Mutating a nanobody against an Alishewanella polyketide cyclase/dehydrase

The nanobody in this study covers a patch of an Alishewanella polyketide cyclase/dehydrase where a helix, a stretch of beta sheet and several loops come together. The patch mixes aromatic and aliphatic side chains with charged groups and exposed backbone. Nothing here is measured at the bench: every structure and every effect on binding is a computational prediction.

The target sequence is: MPLVNYRVKVHASANKLWDMMLDKMRRPDKYVPGIVRVAILREHSANCIEREMETAQGKVIRELIVAEPLTLTVIFKSYQDEVYSGFVTNTIFEEDDGVYLDYTLNWTLKPGKSAAQPDSFWQETIKNAVLHAKQLAES

The starting nanobody is: EVQLVESGGGLVQPGRSLTLSCAASGFTVSDFNMGWYRQAPGKQRELVAAIIGGGTWYADSVKGRFTISRDNAKNSIYLQMNSLRPEDTALYYCAAGAYLYPFDYWGQGTQVTVSS

Backbone model:
């Protein structure tokens, strides 16, 4: 039942990083390797969408995504996952010494399901995801 | 067509080494999380090693003995298995999964048998 996070300092402005997070919300194919198709299934508001994306392997992923500009947070909820329920957040923290990016994954197993990967796998996954976003923001 | 084809399994004595290979087609291995699972008779399939973005992950039972690697030019991943033990006997599967998602695609597997 993974509850994991990783936070890093990003050498870019909070505005640049926020614009990237909003662009990623609508164009994950520009930011996430292996995404070959993206469709916006519903637009509830400018900051609240249901998104479908497809991987090169043919996996279809559907998420409800909400961006909250006052908290600089984007929330992702998969609503068709067979194994897990929960959410992922991407949050910008503006601190005295700079700008930080935090990814947090908080999932629970659905009834009768078992994990195919241990929590330490998801910790490594979240760490590498936020480091990738940092690299893109600083380039 | 997406395919994962494992090779390199066989019968080996305890303490010896083997290298498993997995050739991928239909997608680029560097765009995905890649890993090795194993399944011993009567047991559930377990993840033993993975490449996750720029990092690696290993199960405690194989740390220091097994090494996962990737060759982008050959679109392949490998598992170097050193100091093999009888409990490493299993069918070994190459696996792939989308970034931030579980492994959900497997090859047919290659058998590793560690016996005197």

Of the nanobody's binding loops, CDR1 meets the target loops around Gly34 and Gln57, and CDR2 lies along the helix carrying Phe121 and Asn128. CDR3 reaches from that helix to the strands bearing Met53 and Glu63. Each mutant is built on, and compared with, the current lead, meaning the best design so far.

The first mutation, p.Pro102Asp, replaces a CDR3 proline that rests against target Trp122. It is predicted to improve binding, and the mutant becomes the current lead. Asp102 stays against Trp122 and also reaches target Gln117, with which it forms a hydrogen bond. The likely benefit is that a carboxylate can accept a hydrogen bond from glutamine, which a proline ring cannot do.

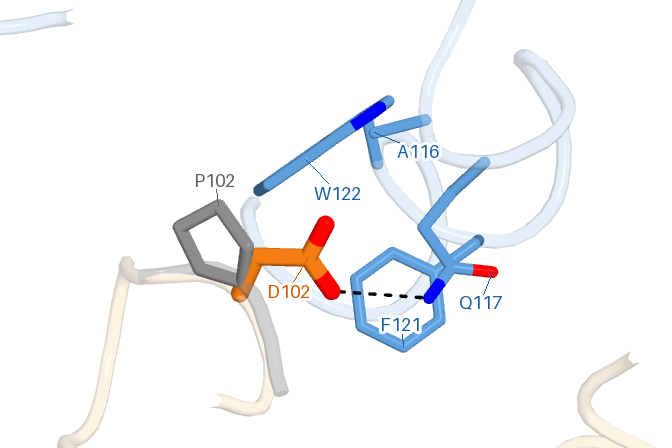
The p.Pro102Asp site, with the old side chain in gray, the new one in orange, and target Ala116, Gln117, Phe121 and Trp122 in blue. Only one of the repeated predictions is pictured each time, with dashes for its possible hydrogen bonds; the discussion ignores those that don't recur across predictions.

In CDR2, p.Ile52Pro changes a residue that lies on target Phe121, Glu124 and Thr125 and bonds through its backbone to Asn128. Binding is predicted to be severely impaired, so Ile52 stays. Proline keeps those contacts, but binder Gly55 loses its backbone hydrogen bond to Asn128, and binder Tyr99 leaves target Val32. The rigid ring may distort CDR2, at a cost that new packing elsewhere does not repay.

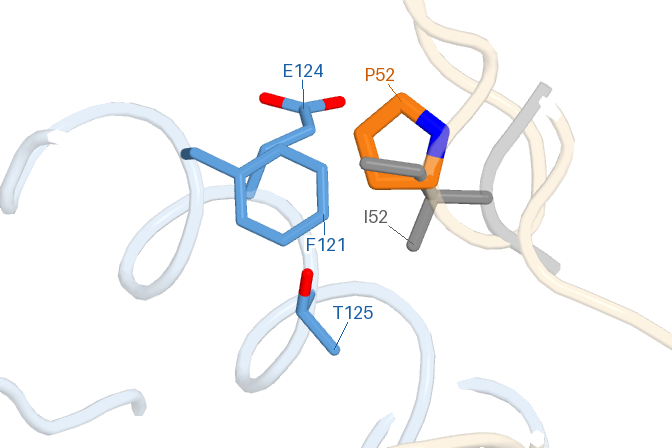
The p.Ile52Pro site beside target Phe121, Glu124 and Thr125.

The mutation p.Leu100Val shortens a CDR3 side chain that, in the current lead, touches target Ala129. This is predicted to impair binding greatly, and it is dropped. Val100 sits against target Thr125 instead, and binder Gly54 gains a backbone hydrogen bond to target Asn128. These contacts do not explain so large a loss. Valine branches right beside the backbone, which may restrict the shapes the loop can take.

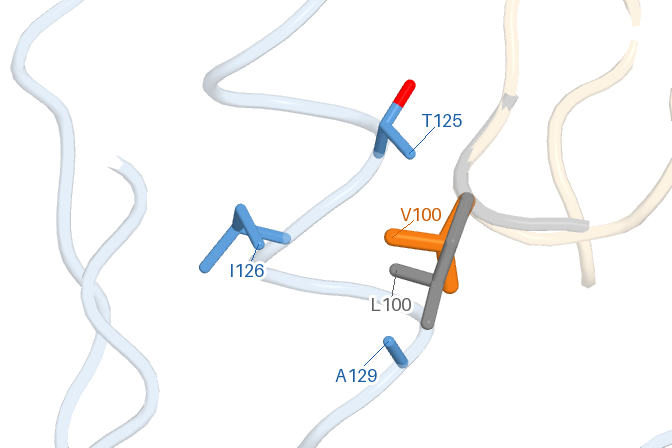
A view of p.Leu100Val with target Thr125, Ile126 and Ala129.

With p.Asp31Val, a CDR1 aspartate lying against target Pro33 and Gly34 becomes hydrophobic. The prediction is impaired binding, and the lead keeps Asp31. Valine retains only the Pro33 contact, while neighboring binder Phe32 comes away from target Thr55. A branched, nonpolar side chain may be a poor match for the exposed backbone of this target loop.

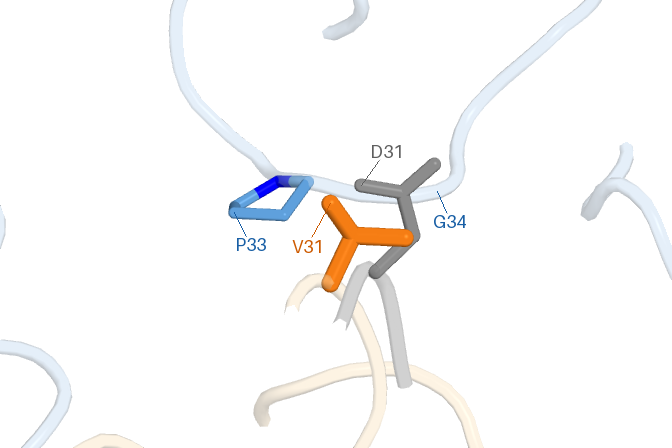
The mutation p.Asp31Val next to target Pro33 and Gly34.

Back in CDR3, p.Leu100Ser exchanges the leucine on target Ala129 for a small polar residue. It is predicted to impair binding, though less than valine, and is set aside. Ser100 only grazes target Trp122, Thr125 and Ala129, and binder Tyr99 loses its contact with target Val32. Serine perhaps gives up the leucine's packing without offering the loop enough in return.

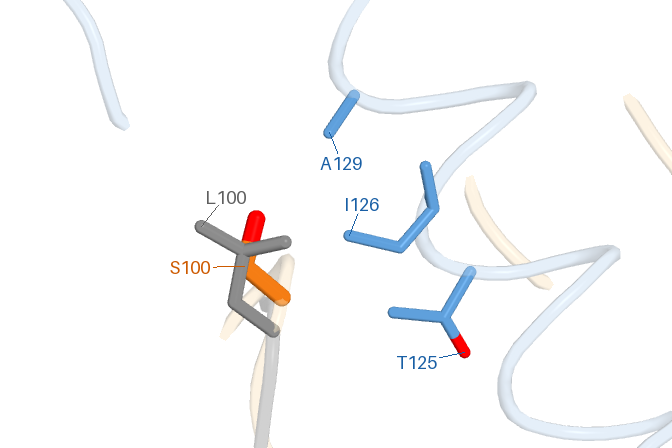
The p.Leu100Ser site facing target Thr125, Ile126 and Ala129.

The mutation p.Phe32Tyr adds a hydroxyl to the CDR1 ring that sits among target Gly34, Thr55, Ala56 and Gln57. Predicted binding improves, and Tyr32 joins Asp102 in the current lead. The tyrosine hydrogen bonds to the backbone of Gly34 and Ala56 while keeping most of the ring's packing, and binder Tyr99 gains contact with target Ala129. Loops often leave backbone polar groups free, so a side chain able to pair with them probably suits this spot.

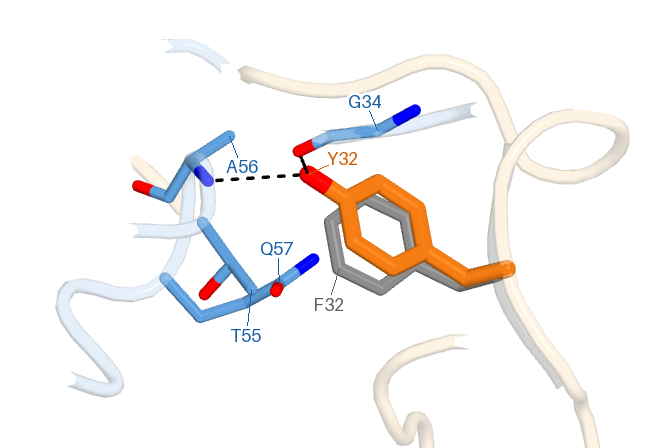
A close view of p.Phe32Tyr among target Gly34, Thr55, Ala56 and Gln57.

On this new background comes p.Ile52Pro again, with the isoleucine still covering target Phe121, Glu124 and Thr125 and bonding through its backbone to Asn128. Once more it is predicted to impair binding sharply and is discarded. Pro52 holds the same partners and some contacts appear elsewhere, but binder Tyr99 loses target Val32, Ala129 and its hydrogen bond to the Asn128 backbone. The contacts give no clear explanation, although the same result on both backgrounds suggests that proline strains CDR2.

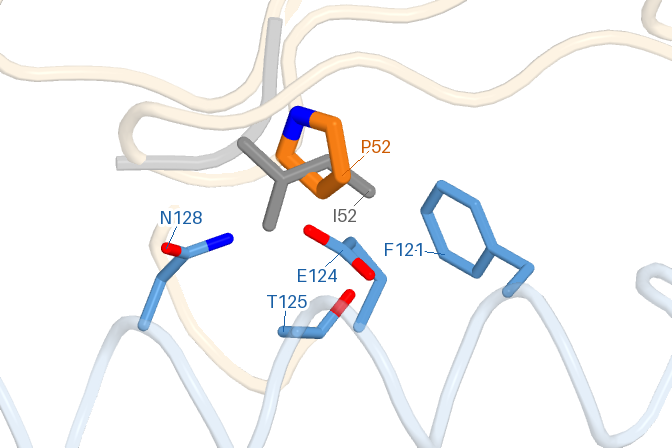
The p.Ile52Pro site with target Phe121, Glu124, Thr125 and Asn128.

Next, p.Leu100Gly removes altogether the CDR3 side chain that touches target Ala129. The change is predicted to improve binding, so the current lead now carries Tyr32, Gly100 and Asp102. Gly100 hardly reaches target Thr125. Binder Tyr99 lets go of target Val32, Asn128 and Ala129, while binder Tyr105 settles against target Lys59. Small size alone is an unlikely cause, given the serine result. Backbone freedom fits the whole series better: glycine may allow a loop shape that leucine and serine resist and that branched valine resists most.

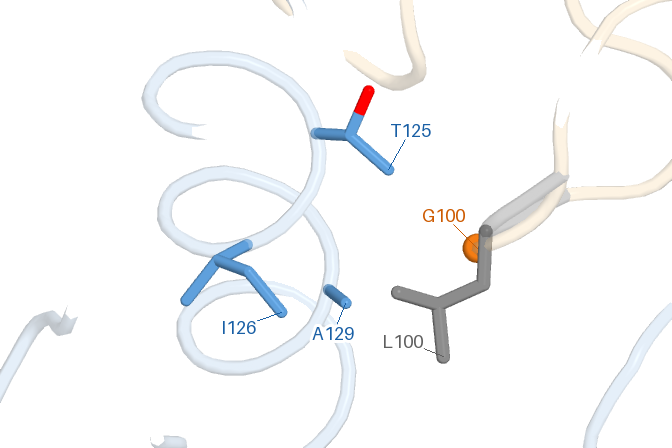
The mutation p.Leu100Gly opposite target Thr125, Ile126 and Ala129.

The mutation p.Met34Asn alters a CDR1 residue with no lasting contact to the target. Predicted binding is essentially unchanged, and Met34 is retained. Asparagine does not engage the target either. This position usually points into a nanobody's core, so a polar residue could affect folding stability, which is a separate question from binding.

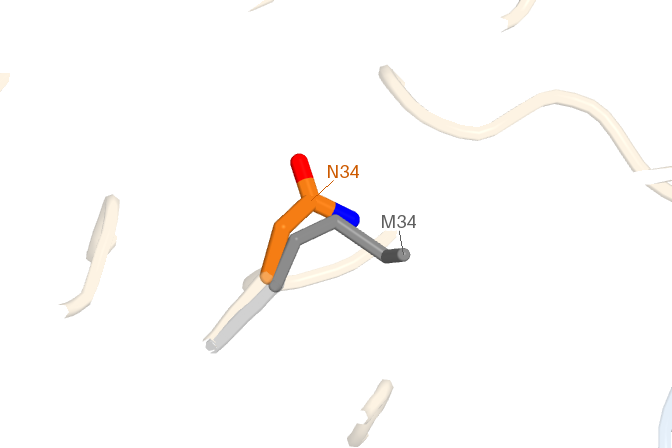
The p.Met34Asn site, with no target residue near enough to be drawn.

In CDR3, p.Tyr99Trp enlarges an aromatic residue that now leans on target Pro33. The mutant is predicted to bind about as well as the current lead, which stays in place. Trp99 keeps Pro33 and extends to target His132, but binder Tyr105 parts from target Lys59. The gain and the loss may cancel, or neither may matter much.

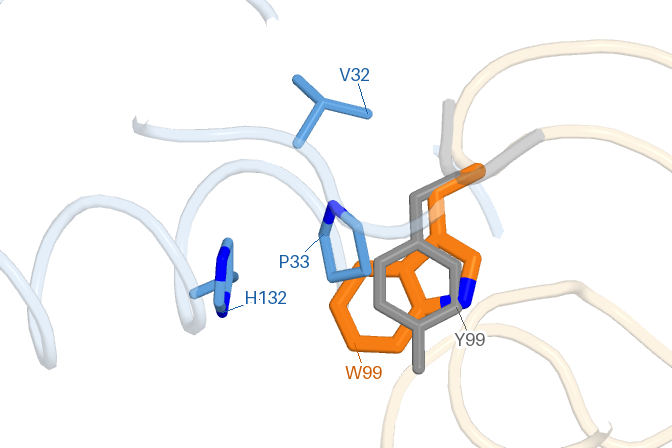
A view of p.Tyr99Trp near target Val32, Pro33 and His132.

With p.Tyr32Asn, a short amide replaces the CDR1 tyrosine that bonds to the backbone of target Gly34 and Ala56 and lies against Thr55 and Gln57. No real change in binding is predicted, and the lead keeps Tyr32. Asn32 hydrogen bonds to Gln57, and the backbone of binder Asp31 pairs with that of Gly34. Binder Ala96 and Ala98 move against the same target loops, while several other contacts lapse, including that of binder Phe27 with Gln57. Since tyrosine outperforms phenylalanine and asparagine matches tyrosine, hydrogen bonding may count for more here than the ring.

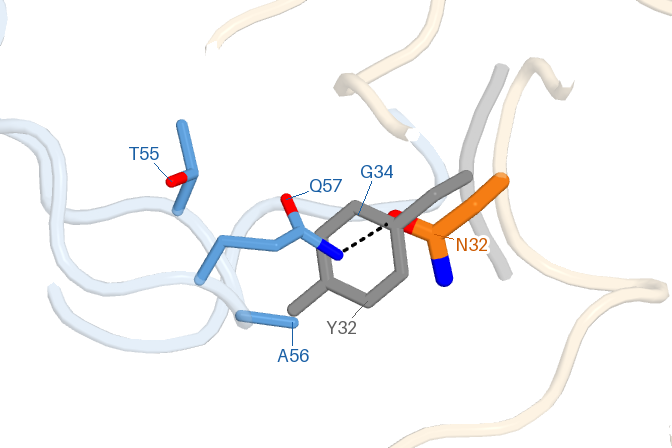
The p.Tyr32Asn site with target Gly34, Thr55, Ala56 and Gln57.

The mutation p.Gly54Glu puts a charged side chain on a CDR2 glycine that just brushes target Asn128. Its predicted effect on binding is neutral, and it is not carried forward. Glu54 makes the same glancing contact, which suggests that the added side chain points mostly into solvent.

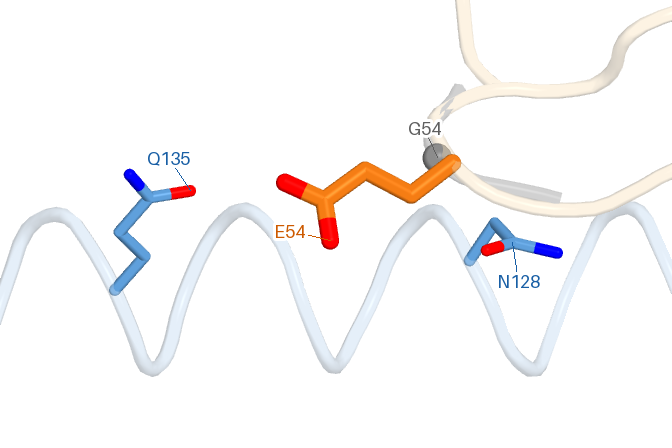
The mutation p.Gly54Glu alongside target Asn128 and Gln135.

In p.Phe103Gly, the residue changed is the CDR3 phenylalanine that rests on target Phe121. This mutation is predicted to impair binding heavily, so Phe103 remains. Glycine has no stable contact with the target. Binder Asp102 also loses its hydrogen bond to target Gln117, and in CDR2, Gly55 and Trp57 lose target Asn128 and Glu124 respectively. The ring probably both buries Phe121 and braces the surrounding loops against the helix.

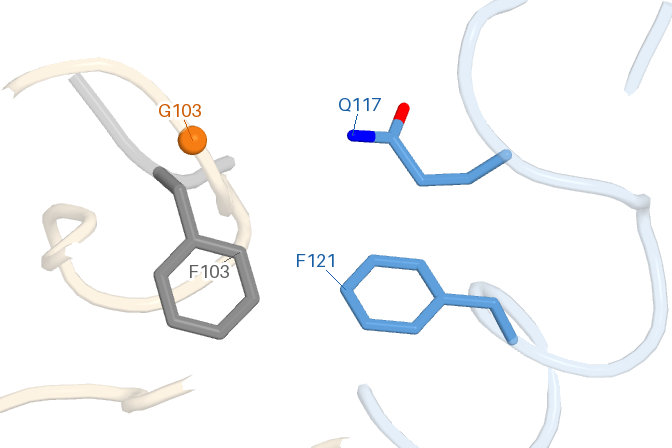
The p.Phe103Gly site beside target Gln117 and Phe121.

The mutation p.Tyr99Arg swaps the CDR3 ring on target Pro33 for a long, positively charged side chain. Binding is predicted to stay about level, and the current lead stands. Arg99 still lies against Pro33. Binder Asp31 and Gly54 pick up contacts with target Gly34 and Asn128 respectively, while binder Tyr105 loses target Lys59. Tyrosine, tryptophan and arginine all seem to offer enough surface to cover the proline.

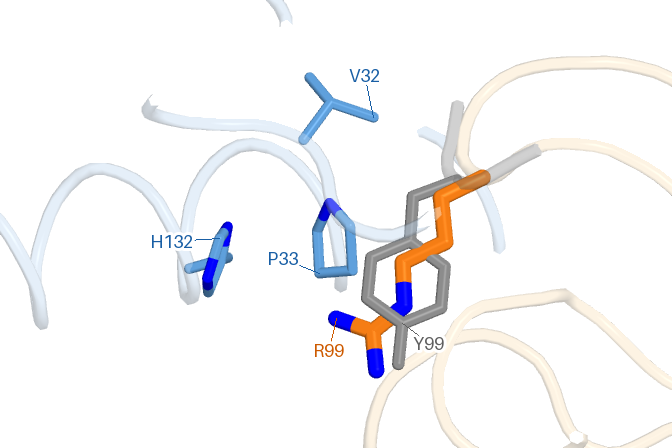
A close view of p.Tyr99Arg with target Val32, Pro33 and His132.

In CDR2, p.Gly53Val adds a branched side chain to a glycine in faint contact with target Asn128. Predicted binding is strongly impaired, and the glycine is kept. Val53 reaches target His132, but binder Ile52 and Gly55 lose their backbone hydrogen bonds to Asn128, and binder Trp57 loses its packing against target Ser120. The added bulk probably pushes or bends CDR2 away from the helix.

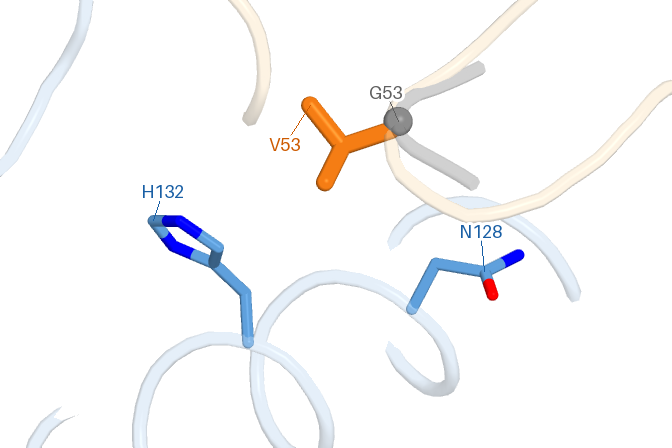
The p.Gly53Val site next to target Asn128 and His132.

The best design overall is p.Phe32Tyr/p.Leu100Gly/p.Pro102Asp. It is predicted to bind far better than the starting nanobody, and its interface is modelled with confidence.

Its sequence is: EVQLVESGGGLVQPGRSLTLSCAASGFTVSDYNMGWYRQAPGKQRELVAAIIGGGTWYADSVKGRFTISRDNAKNSIYLQMNSLRPEDTALYYCAAGAYGYDFDYWGQGTQVTVSS

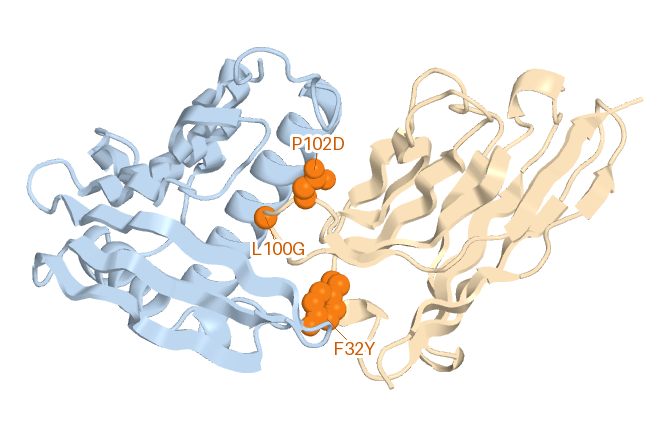
The whole final complex, with the target in pale blue, the binder in pale orange, and the changes p.Phe32Tyr/p.Leu100Gly/p.Pro102Asp as orange spheres.

Against this target, the predictions favor a binder that surrounds target Phe121 with hydrophobic side chains, here Leu47, Ile52, Trp57 and Phe103, and keeps its CDR2 backbone close enough to bond with target Asn128. Around that core they favor polar partners: aspartate at binder position 102 for target Gln117, and tyrosine or asparagine at position 32 for the target loops around Gly34 and Gln57. Binder Tyr101 and Asp104 cover the strands in the model, though no mutant tests them.

Within the binder's loops, the predictions prefer glycine at positions 53 and 100 and aspartate over valine at 31, while position 99 accepts several large side chains and position 54 tolerates glutamate. They argue against proline at 52, valine at 53, valine or serine at 100, and stripping the aromatic side chain from 103.